The binder covers a largely helical surface of a bacterial DUF2508 domain-containing protein, where acidic and basic side chains lie among nonpolar ones, together with some adjoining loop residues.

The target sequence is: MSLDKDRLDAFEKMLKAVEEDCENVERQMAGLKAEGKTKSATYRQLMGRHMNLQNMLAMYRIYGLLDER

The binder is an antibody Fv with the starting sequence: VH: EVQLLESGGGLVQPGGSLRLSCAASGFTVGDHFMSWVRQAPGKGLEWVSSIKEGSGLLYYADSVKGRFTISRDNSKNTLYLQMNSLRAEDTAVYYCARDGEKKRRGFYVMDVWGQGTTVTVSS VL: QAVLTQPASLSASPGASASLTCTLRSGINVGLYFIYWYQQKPGSPPQYLLRYINDKVKQQGSGVPSRFSGSKDASANAGILLISGLQSEDEADYYCMIYHNMEWVFGGGTKLTVL

Predicted complex (target, then binder):
């Protein structure tokens, strides 16, 4: 019983971490875009990381873990 | 009871400016992500701009970037689109839409649309 | 290359079924996206019909009849709107939409004629 709760807590923590990381990356990209730095190496690295985080979110989405109604 | 009402459309010369308003009722604009979508006469739908967070996360279609500015005034429960350097190809019906709830996990739907306001850019 | 491609028109008979396709650009995997569908009649704003990612994760718009349904053809990299039991009021323009790269992207639309 407690092991099942510990597993659920870990999965929820991982989902929250992915969501927070994605928001942070989007914020950093928006800041660089406002400075006109969308061709910088930093912006390109953020684009790659953003794609990876979006792929993780897509897996959650496919299993209905992002749709809270 | 949830409604969006656009206004501020009209006839304007190329190079001119226009500010569209979208008044919301039945929900709080500040709790949602909001979008502008336009439709040229006889053409399809084109996404124009979105506001995801206050002034920090603003998104624009390439066709309007640098000319249009999305904003909102939470005290008036109203979304705005400031349109500068207008061109003939900006002629369209402009809709505002509600497209996601800020505190909902990463999942969005454009479920509420206004009736639209018409912008005509013509000499 | 357009992100979403829809045929410009489609005709079908009353009582029959119509299958409206929305093909994603190569490199964008249809399996990873909600495909949103909208109906628009002349002089009116678009109306939300449904969104579909898979049979377990989908949502029907409020008041939208169950004869409207979503699916996907993975081999064609396409979302599908199925309208069964076609009625004359189903004659409209239909748009697909996805959320891609922090932007909403619409297809070009399909005009459905019911004859």
């Amino acid at each position: 019983m407690s092991l099942d709760k510990d597993r659920l807590d870990a999965f929820e923590k991982m989902l929250k971490a992915v969501e927070e990381d994605c928001e942070n990356v989007e914020r950093q990209m928006a800041g660089l875009k406002a400075e006109g730095k969308t061709k910088s190496a930093t912006y390109r690295q953020l684009m790659g990381r953003h794609m990876n985080l979006q792929n993780m979110l897509a897996m959650y989405r496919i299993y209905g873990l992002l749709d809270e109604r | 009871e949830v409604q969006l009402l656009e206004s501020g459309g009209g006839l304007v010369q190329p190079g001119g400016s226009l500010r569209l308003s979208c008044a919301a009722s039945g929900f709080t604009v500040g709790d949602h992500f909001m979008s502008w979508v336009r439709q040229a006469p006889g053409k399809g739908l084109e996404w124009v701009s979105s506001i995801k967070e206050g002034s920090g996360l603003l998104y624009y279609a390439d066709s309007v970037k640098g000319r249009f500015t999305i904003s909102r005034d939470n005290s008036k429960n109203t979304l705005y689109l400031q349109m500068n350097s207008l061109r003939a190809e900006d002629t369209a019906v402009y809709y505002c839409a509600r497209d996601g709830e800020k505190k909902r996990r990463g999942f969005y739907v454009m479920d509420v649309w206004g009736q639209g306001t018409t912008v005509t850019v013509s000499s | 290359q357009a992100v979403l491609t829809q045929p410009a028109s489609l005709s079908a008979s009353p009582g029959a079924s119509a299958s409206l396709t929305c093909t994603l650009r190569s490199g964008i995997n249809v399996g990873l996206y909600f495909i949103y569908w909208y109906q628009q009649k002349p002089g009116s704003p678009p109306q939300y019909l449904l969104r579909y990612i898979n049979d377990k994760v989908k949502q029907q718009g409020s008041g939208v009849p169950s004869r409207f349904s979503g699916s996907k053809d993975a081999s064609a990299n396409a979302g599908i709107l199925l309208i069964s039991g076609l009625q004359s009021e189903d004659e409209a323009d239909y748009y697909c939409m996805i959320y891609h790269n922090m932007e909403w992207v619409f297809g070009g639309g399909t005009k459905l004629t019911v004859l």

HC and LC mark residues of the binder's heavy and light chains, and numbering is sequential along each chain. All structures and outcomes here come from computational prediction, and none from an assay. Each variant is compared with the parent sequence, the best design up to that point.

For the HC K52N + HC R105W variant, the predicted binding affinity declines sharply. In the parent, HC K52 of CDR-H2 forms a salt bridge with target E26, while HC R105 of CDR-H3 pairs with target E12 and E19 and rests against L15 and L66. The variant cannot be placed reliably. Removing two positive charges that face glutamates is a plausible cause, although their effects cannot be separated.

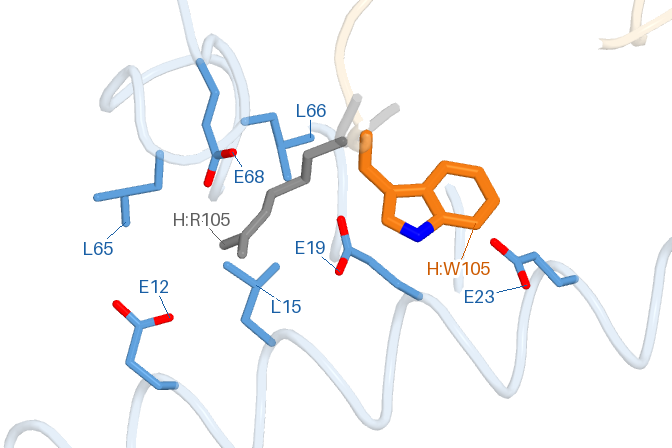
HC R105W, overlaid on the parent pose near target E12, L15, E19 and L66, with the old side chain gray, the new one orange and target residues blue. Throughout, dashed lines are the polar contacts of just the one model drawn; the text goes by what most predictions agree on, which may be fewer bonds.

What HC F33K + LC Y33K produces is essentially unaltered predicted binding. These positions, in CDR-H1 and CDR-L1, make no consistent target contact as aromatics or as lysines. Elsewhere, HC Y60 gains a backbone hydrogen bond to target K33 and LC V57 loses contact with target G64. The parent sequence is retained.

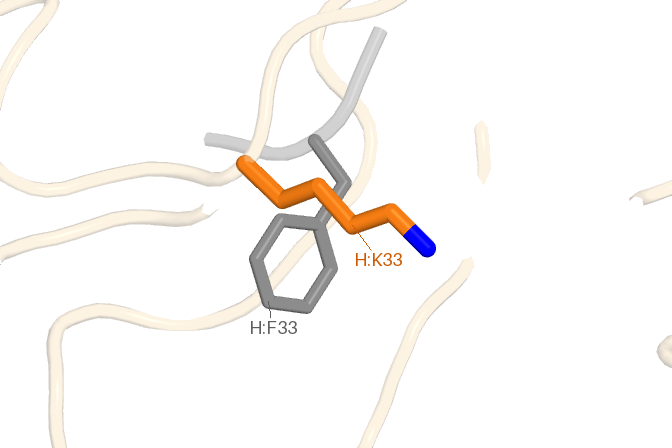
HC F33K, with no target residue near enough to be drawn.

Here LC N101M is examined, and modelled binding is about the same. Although the position belongs to CDR-L3, neither asparagine nor methionine engages the target steadily, which probably explains why the change in polarity matters so little. The replacement is not kept.

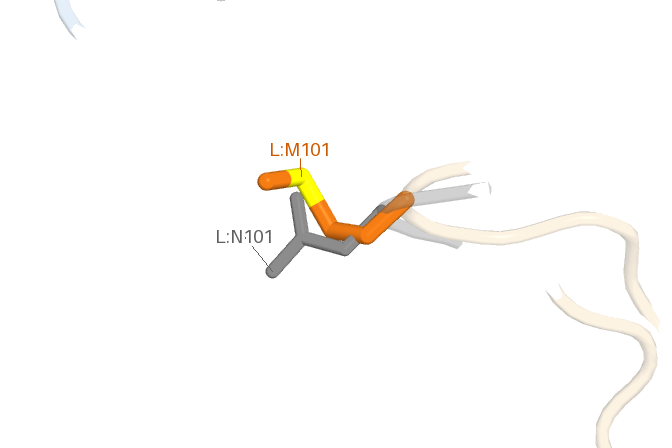
LC N101M, with no target residue in drawing range.

For the HC L57Y + LC I53L variant, the computed affinity declines. HC L57 in CDR-H2 only grazes target E26, R27 and A30, whereas LC I53 in CDR-L2 lies against target R61 and I62. The variant has no dependable pose, so the cause could be the bulk of tyrosine, the different branching of leucine, or both.

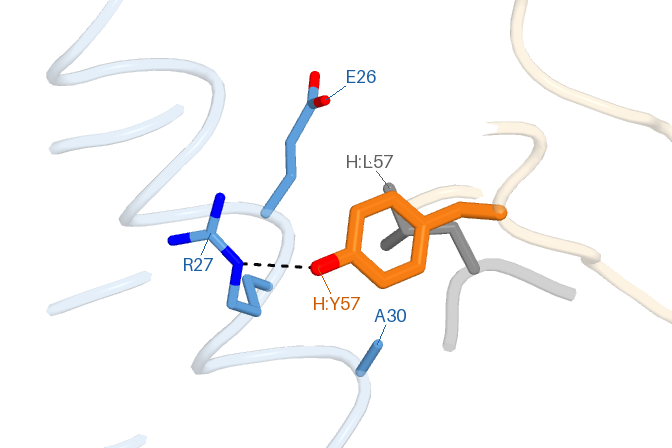
HC L57Y beside target E26, R27 and A30.

What LC I53L + LC V57T produces is much weaker predicted binding. The original CDR-L2 residues cover target R61, I62 and G64, and their replacements yield no trustworthy arrangement of the complex. Threonine resembles valine in shape but substitutes a hydroxyl for a methyl, which may suit this packing poorly, though the leucine could also contribute.

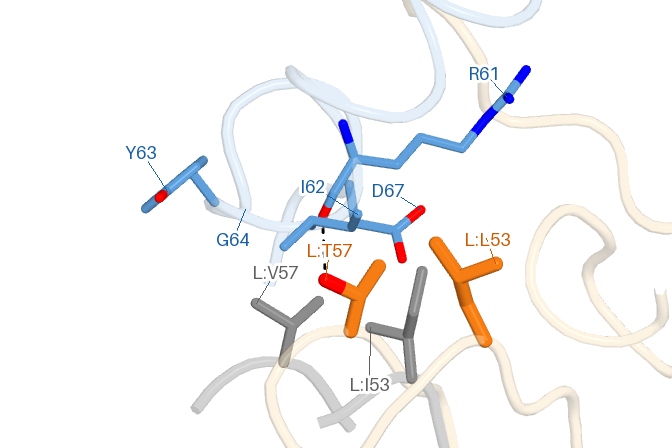
LC I53L + LC V57T near target R61, I62 and G64.

When LC V57Y is examined alone, modelled binding is greatly diminished. The valine sits against G64 in a target loop, and with tyrosine the binding geometry becomes uncertain. Because glycine lets a neighbor approach the backbone closely, there may be too little room for a ring.

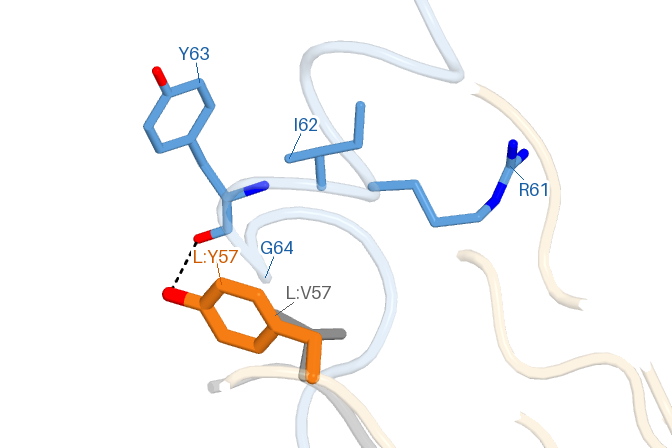
LC V57Y beside target R61, I62, Y63 and G64.

For the HC R104Y variant, the expected affinity falls steeply. This CDR-H3 arginine hydrogen bonds to the backbone of target E68, and no reliable pose emerges after its replacement. Tyrosine presumably cannot match the reach of arginine, or its charge beside an acidic loop.

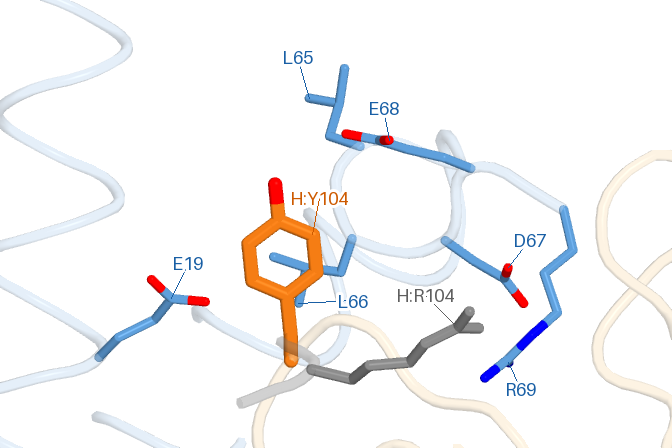
HC R104Y near target L66, D67, E68 and R69.

What HC H32Y produces, where the target is concerned, is practically unchanged computed binding. Neither ring makes a lasting contact from this CDR-H1 position, so the larger one appears to have nothing to add. The starting design remains the parent sequence.

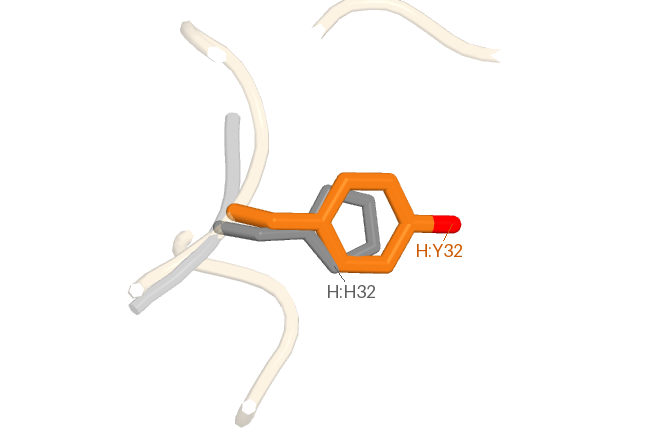
HC H32Y, with no target residue close enough to show.

Here HC L57I is examined. Predicted binding is greatly enhanced by it, and the variant becomes the parent sequence. Where leucine merely brushed target E26, R27 and A30, isoleucine settles against E23 and R27. The two residues are isomers, but isoleucine branches nearer the backbone, which may fit better against the aliphatic portions of these charged side chains. The surroundings also adjust: HC K52 trades its salt bridge with target E26 for packing against E23, HC Y60 gains a backbone hydrogen bond to target K33, and LC Y99 gains a hydrogen bond to target E26. The benefit may therefore extend well beyond the replaced residue.

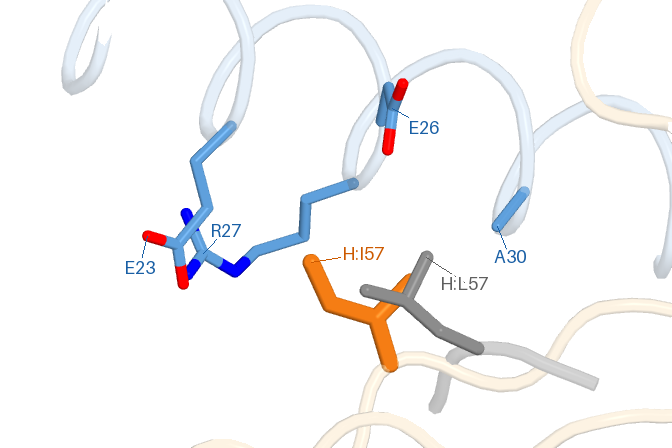
HC L57I beside target E23, E26, R27 and A30.

For the HC S55E variant, the modelled affinity drops sharply. The CDR-H2 serine hydrogen bonds to target E23, whereas glutamate finds no steady partner. HC E53 now lies near target E23 and HC K65 near target K33, both like-charge pairings. LC M102 gains contact with target H50, but HC K52 leaves target E23, and target K33 loses its bonds to HC Y60 and HC D62. An added negative charge facing an acidic helix probably shifts the binder.

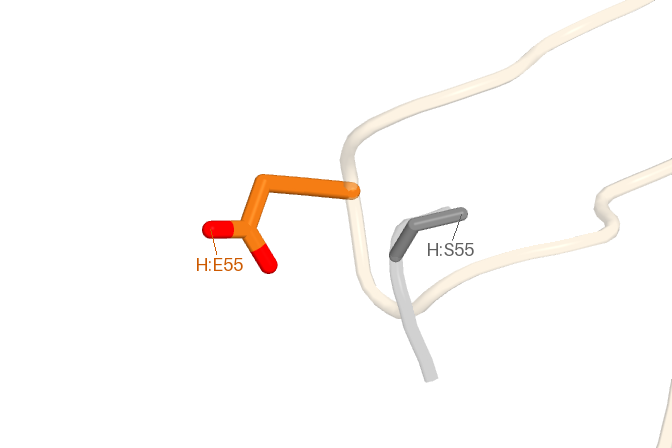
HC S55E, with the parent overlaid on the new pose and no target residue near enough to be drawn.

What HC I57W + LC N54Y produces is far weaker predicted binding. It replaces both the isoleucine against target E23 and R27 and the CDR-L2 asparagine that hydrogen bonds to the backbone of target I62. The resulting complex is poorly defined, and either aromatic could be too large for its site.

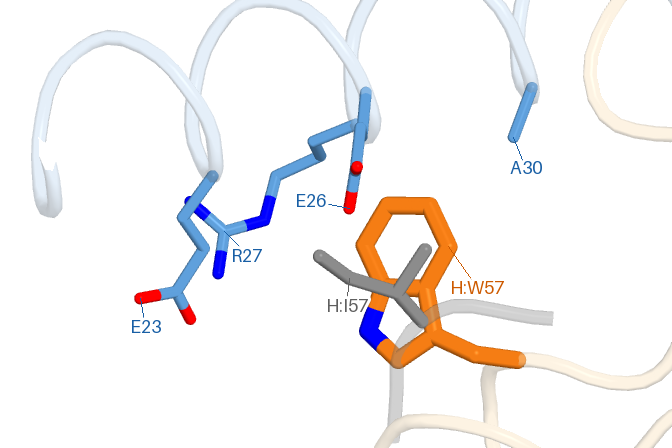
HC I57W near target E23, E26, R27 and A30.

With HC R105L + LC N54W, computed binding is greatly diminished. In the parent, HC R105 forms a salt bridge with target E19 and touches L66, while LC N54 bonds to the target backbone at I62. Leucine cannot form an ion pair, and tryptophan is unlikely to reproduce the geometry of asparagine. No credible pose is available to show what remains.

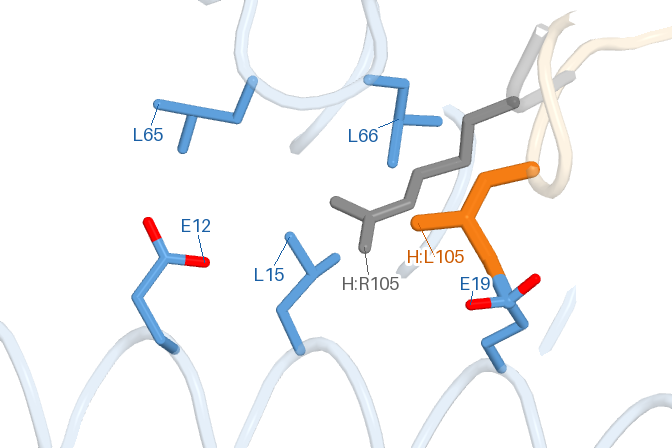
HC R105L near target E12, L15, E19 and L66.

For the HC K52T + HC I57H variant, the predicted affinity declines severely. Both original CDR-H2 residues lean on target E23, and the isoleucine also meets R27. The variant's placement is unresolved, but a shorter, uncharged threonine and a polar ring may together fit this helix poorly.

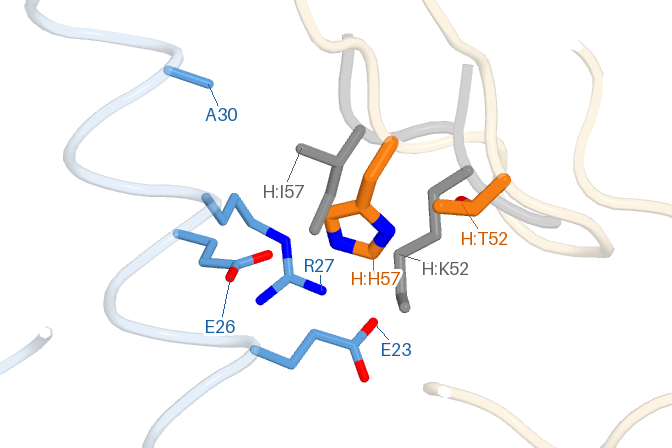
HC K52T + HC I57H, overlaid on the parent pose near target E23, E26 and R27.

What HC F33L + LC F34D produces is tighter predicted binding, and both replacements join HC L57I in the parent sequence. LC F34 in CDR-L1 lay against target R61, and aspartate turns that contact into a salt bridge. HC position 33 has no steady contact before or after, while HC I57 and HC Y59 gain packing against target E26. The new charge pair is the likeliest explanation, although neither replacement is tested alone and the leucine could act indirectly.

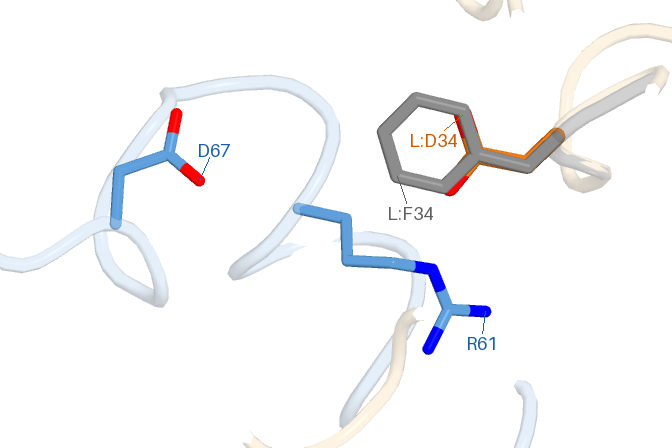
LC F34D beside target R61 and D67.

Here LC I53Y + LC H100V is examined, and modelled binding is much diminished. Tyrosine keeps the contact with target I62 and adds A58, while valine in CDR-L3 loses the histidine's faint contact with target M51. LC E103 gains a salt bridge to target K33, but HC Y59, LC L32 and LC Y99 lose their packing against target E26, A58 and Q54, respectively. The new contacts seem to come at the expense of established ones.

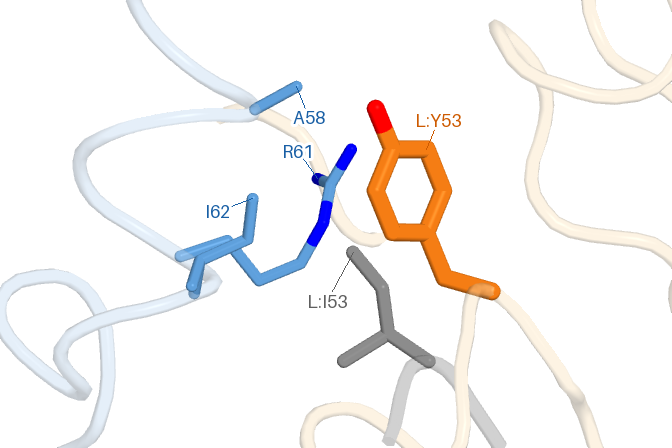
LC I53Y beside target A58, R61 and I62.

For the LC V57Y + LC M102W variant, the computed affinity falls sharply. In the parent, LC V57 now rests on target R61, and LC M102 of CDR-L3 lies among target E26, M29, A30 and H50. The variant has no well-defined pose. Rigid tryptophan may fit less well than flexible methionine, but LC V57Y alone was very damaging in the earlier parent and could account for the result.

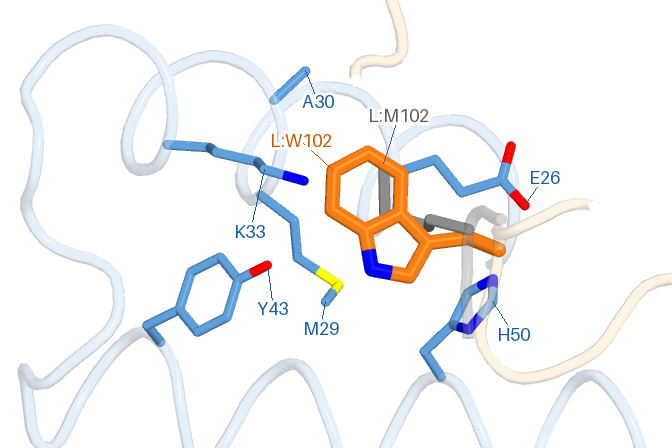
LC M102W among target E26, M29, A30 and H50.

What HC S55Q + LC M102R produces is much weaker expected binding, with no dependable model of the complex. Glutamine may be too long to preserve the serine's hydrogen bond to target E23. Arginine would bring a charge into the partly nonpolar site that methionine occupies beside target M29 and A30. Either replacement could be responsible.

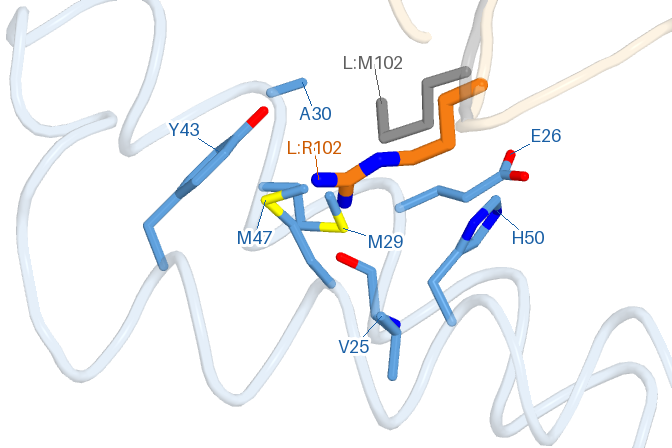
LC M102R, overlaid on the parent pose near target E26, M29, A30 and H50.

When LC I53M is examined, predicted binding is essentially unaffected. Methionine preserves the isoleucine's contact with target I62 and also reaches R61, suggesting that a flexible nonpolar chain is acceptable here. The extra contact brings no clear benefit, and the replacement is not carried forward.

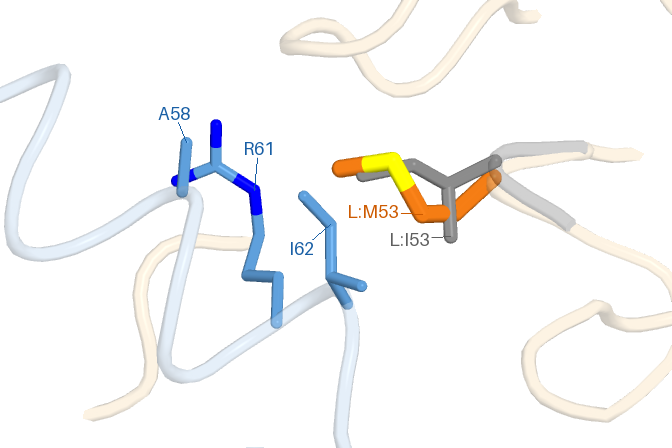
LC I53M beside target A58, R61 and I62.

The best design overall carries HC F33L + HC L57I + LC F34D. Its interface is modelled with confidence, and its predicted binding is far better than that of the starting design.

Its sequence is: VH: EVQLLESGGGLVQPGGSLRLSCAASGFTVGDHLMSWVRQAPGKGLEWVSSIKEGSGILYYADSVKGRFTISRDNSKNTLYLQMNSLRAEDTAVYYCARDGEKKRRGFYVMDVWGQGTTVTVSS VL: QAVLTQPASLSASPGASASLTCTLRSGINVGLYDIYWYQQKPGSPPQYLLRYINDKVKQQGSGVPSRFSGSKDASANAGILLISGLQSEDEADYYCMIYHNMEWVFGGGTKLTVL

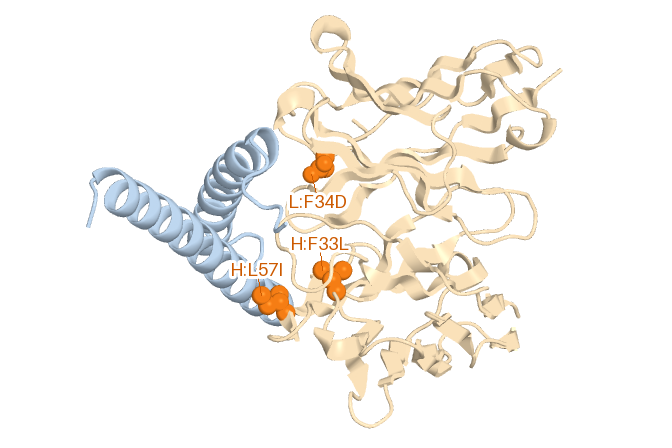
The whole final complex, with the target pale blue, the binder pale orange and the side chains that differ from the start as orange spheres.

Along the target helix that bears E19, E23 and E26, the predictions favor positive charges, hydrogen bond donors and compact packing. In the final model, HC R105 and HC K52 form salt bridges with target E19 and E26, the small HC S55 bonds to target E23, and HC Y59 and LC Y99 bond to target E26. Isoleucine at HC 57 gives the clearest isolated gain, and the flexible LC M102 fills the site by target M29, A30 and H50. Framework residues HC Y60 and HC D62 hold target K33.

Around target R61 and I62, the predictions favor an acidic residue at LC 34, tested only together with HC F33L. They also favor isoleucine or methionine at LC 53, a backbone-bonding asparagine at LC 54 and a small valine at LC 57, with LC L32 and HC F107 providing nonpolar contacts nearby. Arginine is preferred to tyrosine at HC 104, although the final contacts do not explain why.

The predictions disfavor glutamate at HC 55 and tyrosine at LC 57. Less certainly, because the replacements came in pairs, they disfavor removing the charges at HC 52 and HC 105 or placing large aromatics at sites already occupied by smaller residues. Replacements confined to positions that do not touch the target change predicted binding little.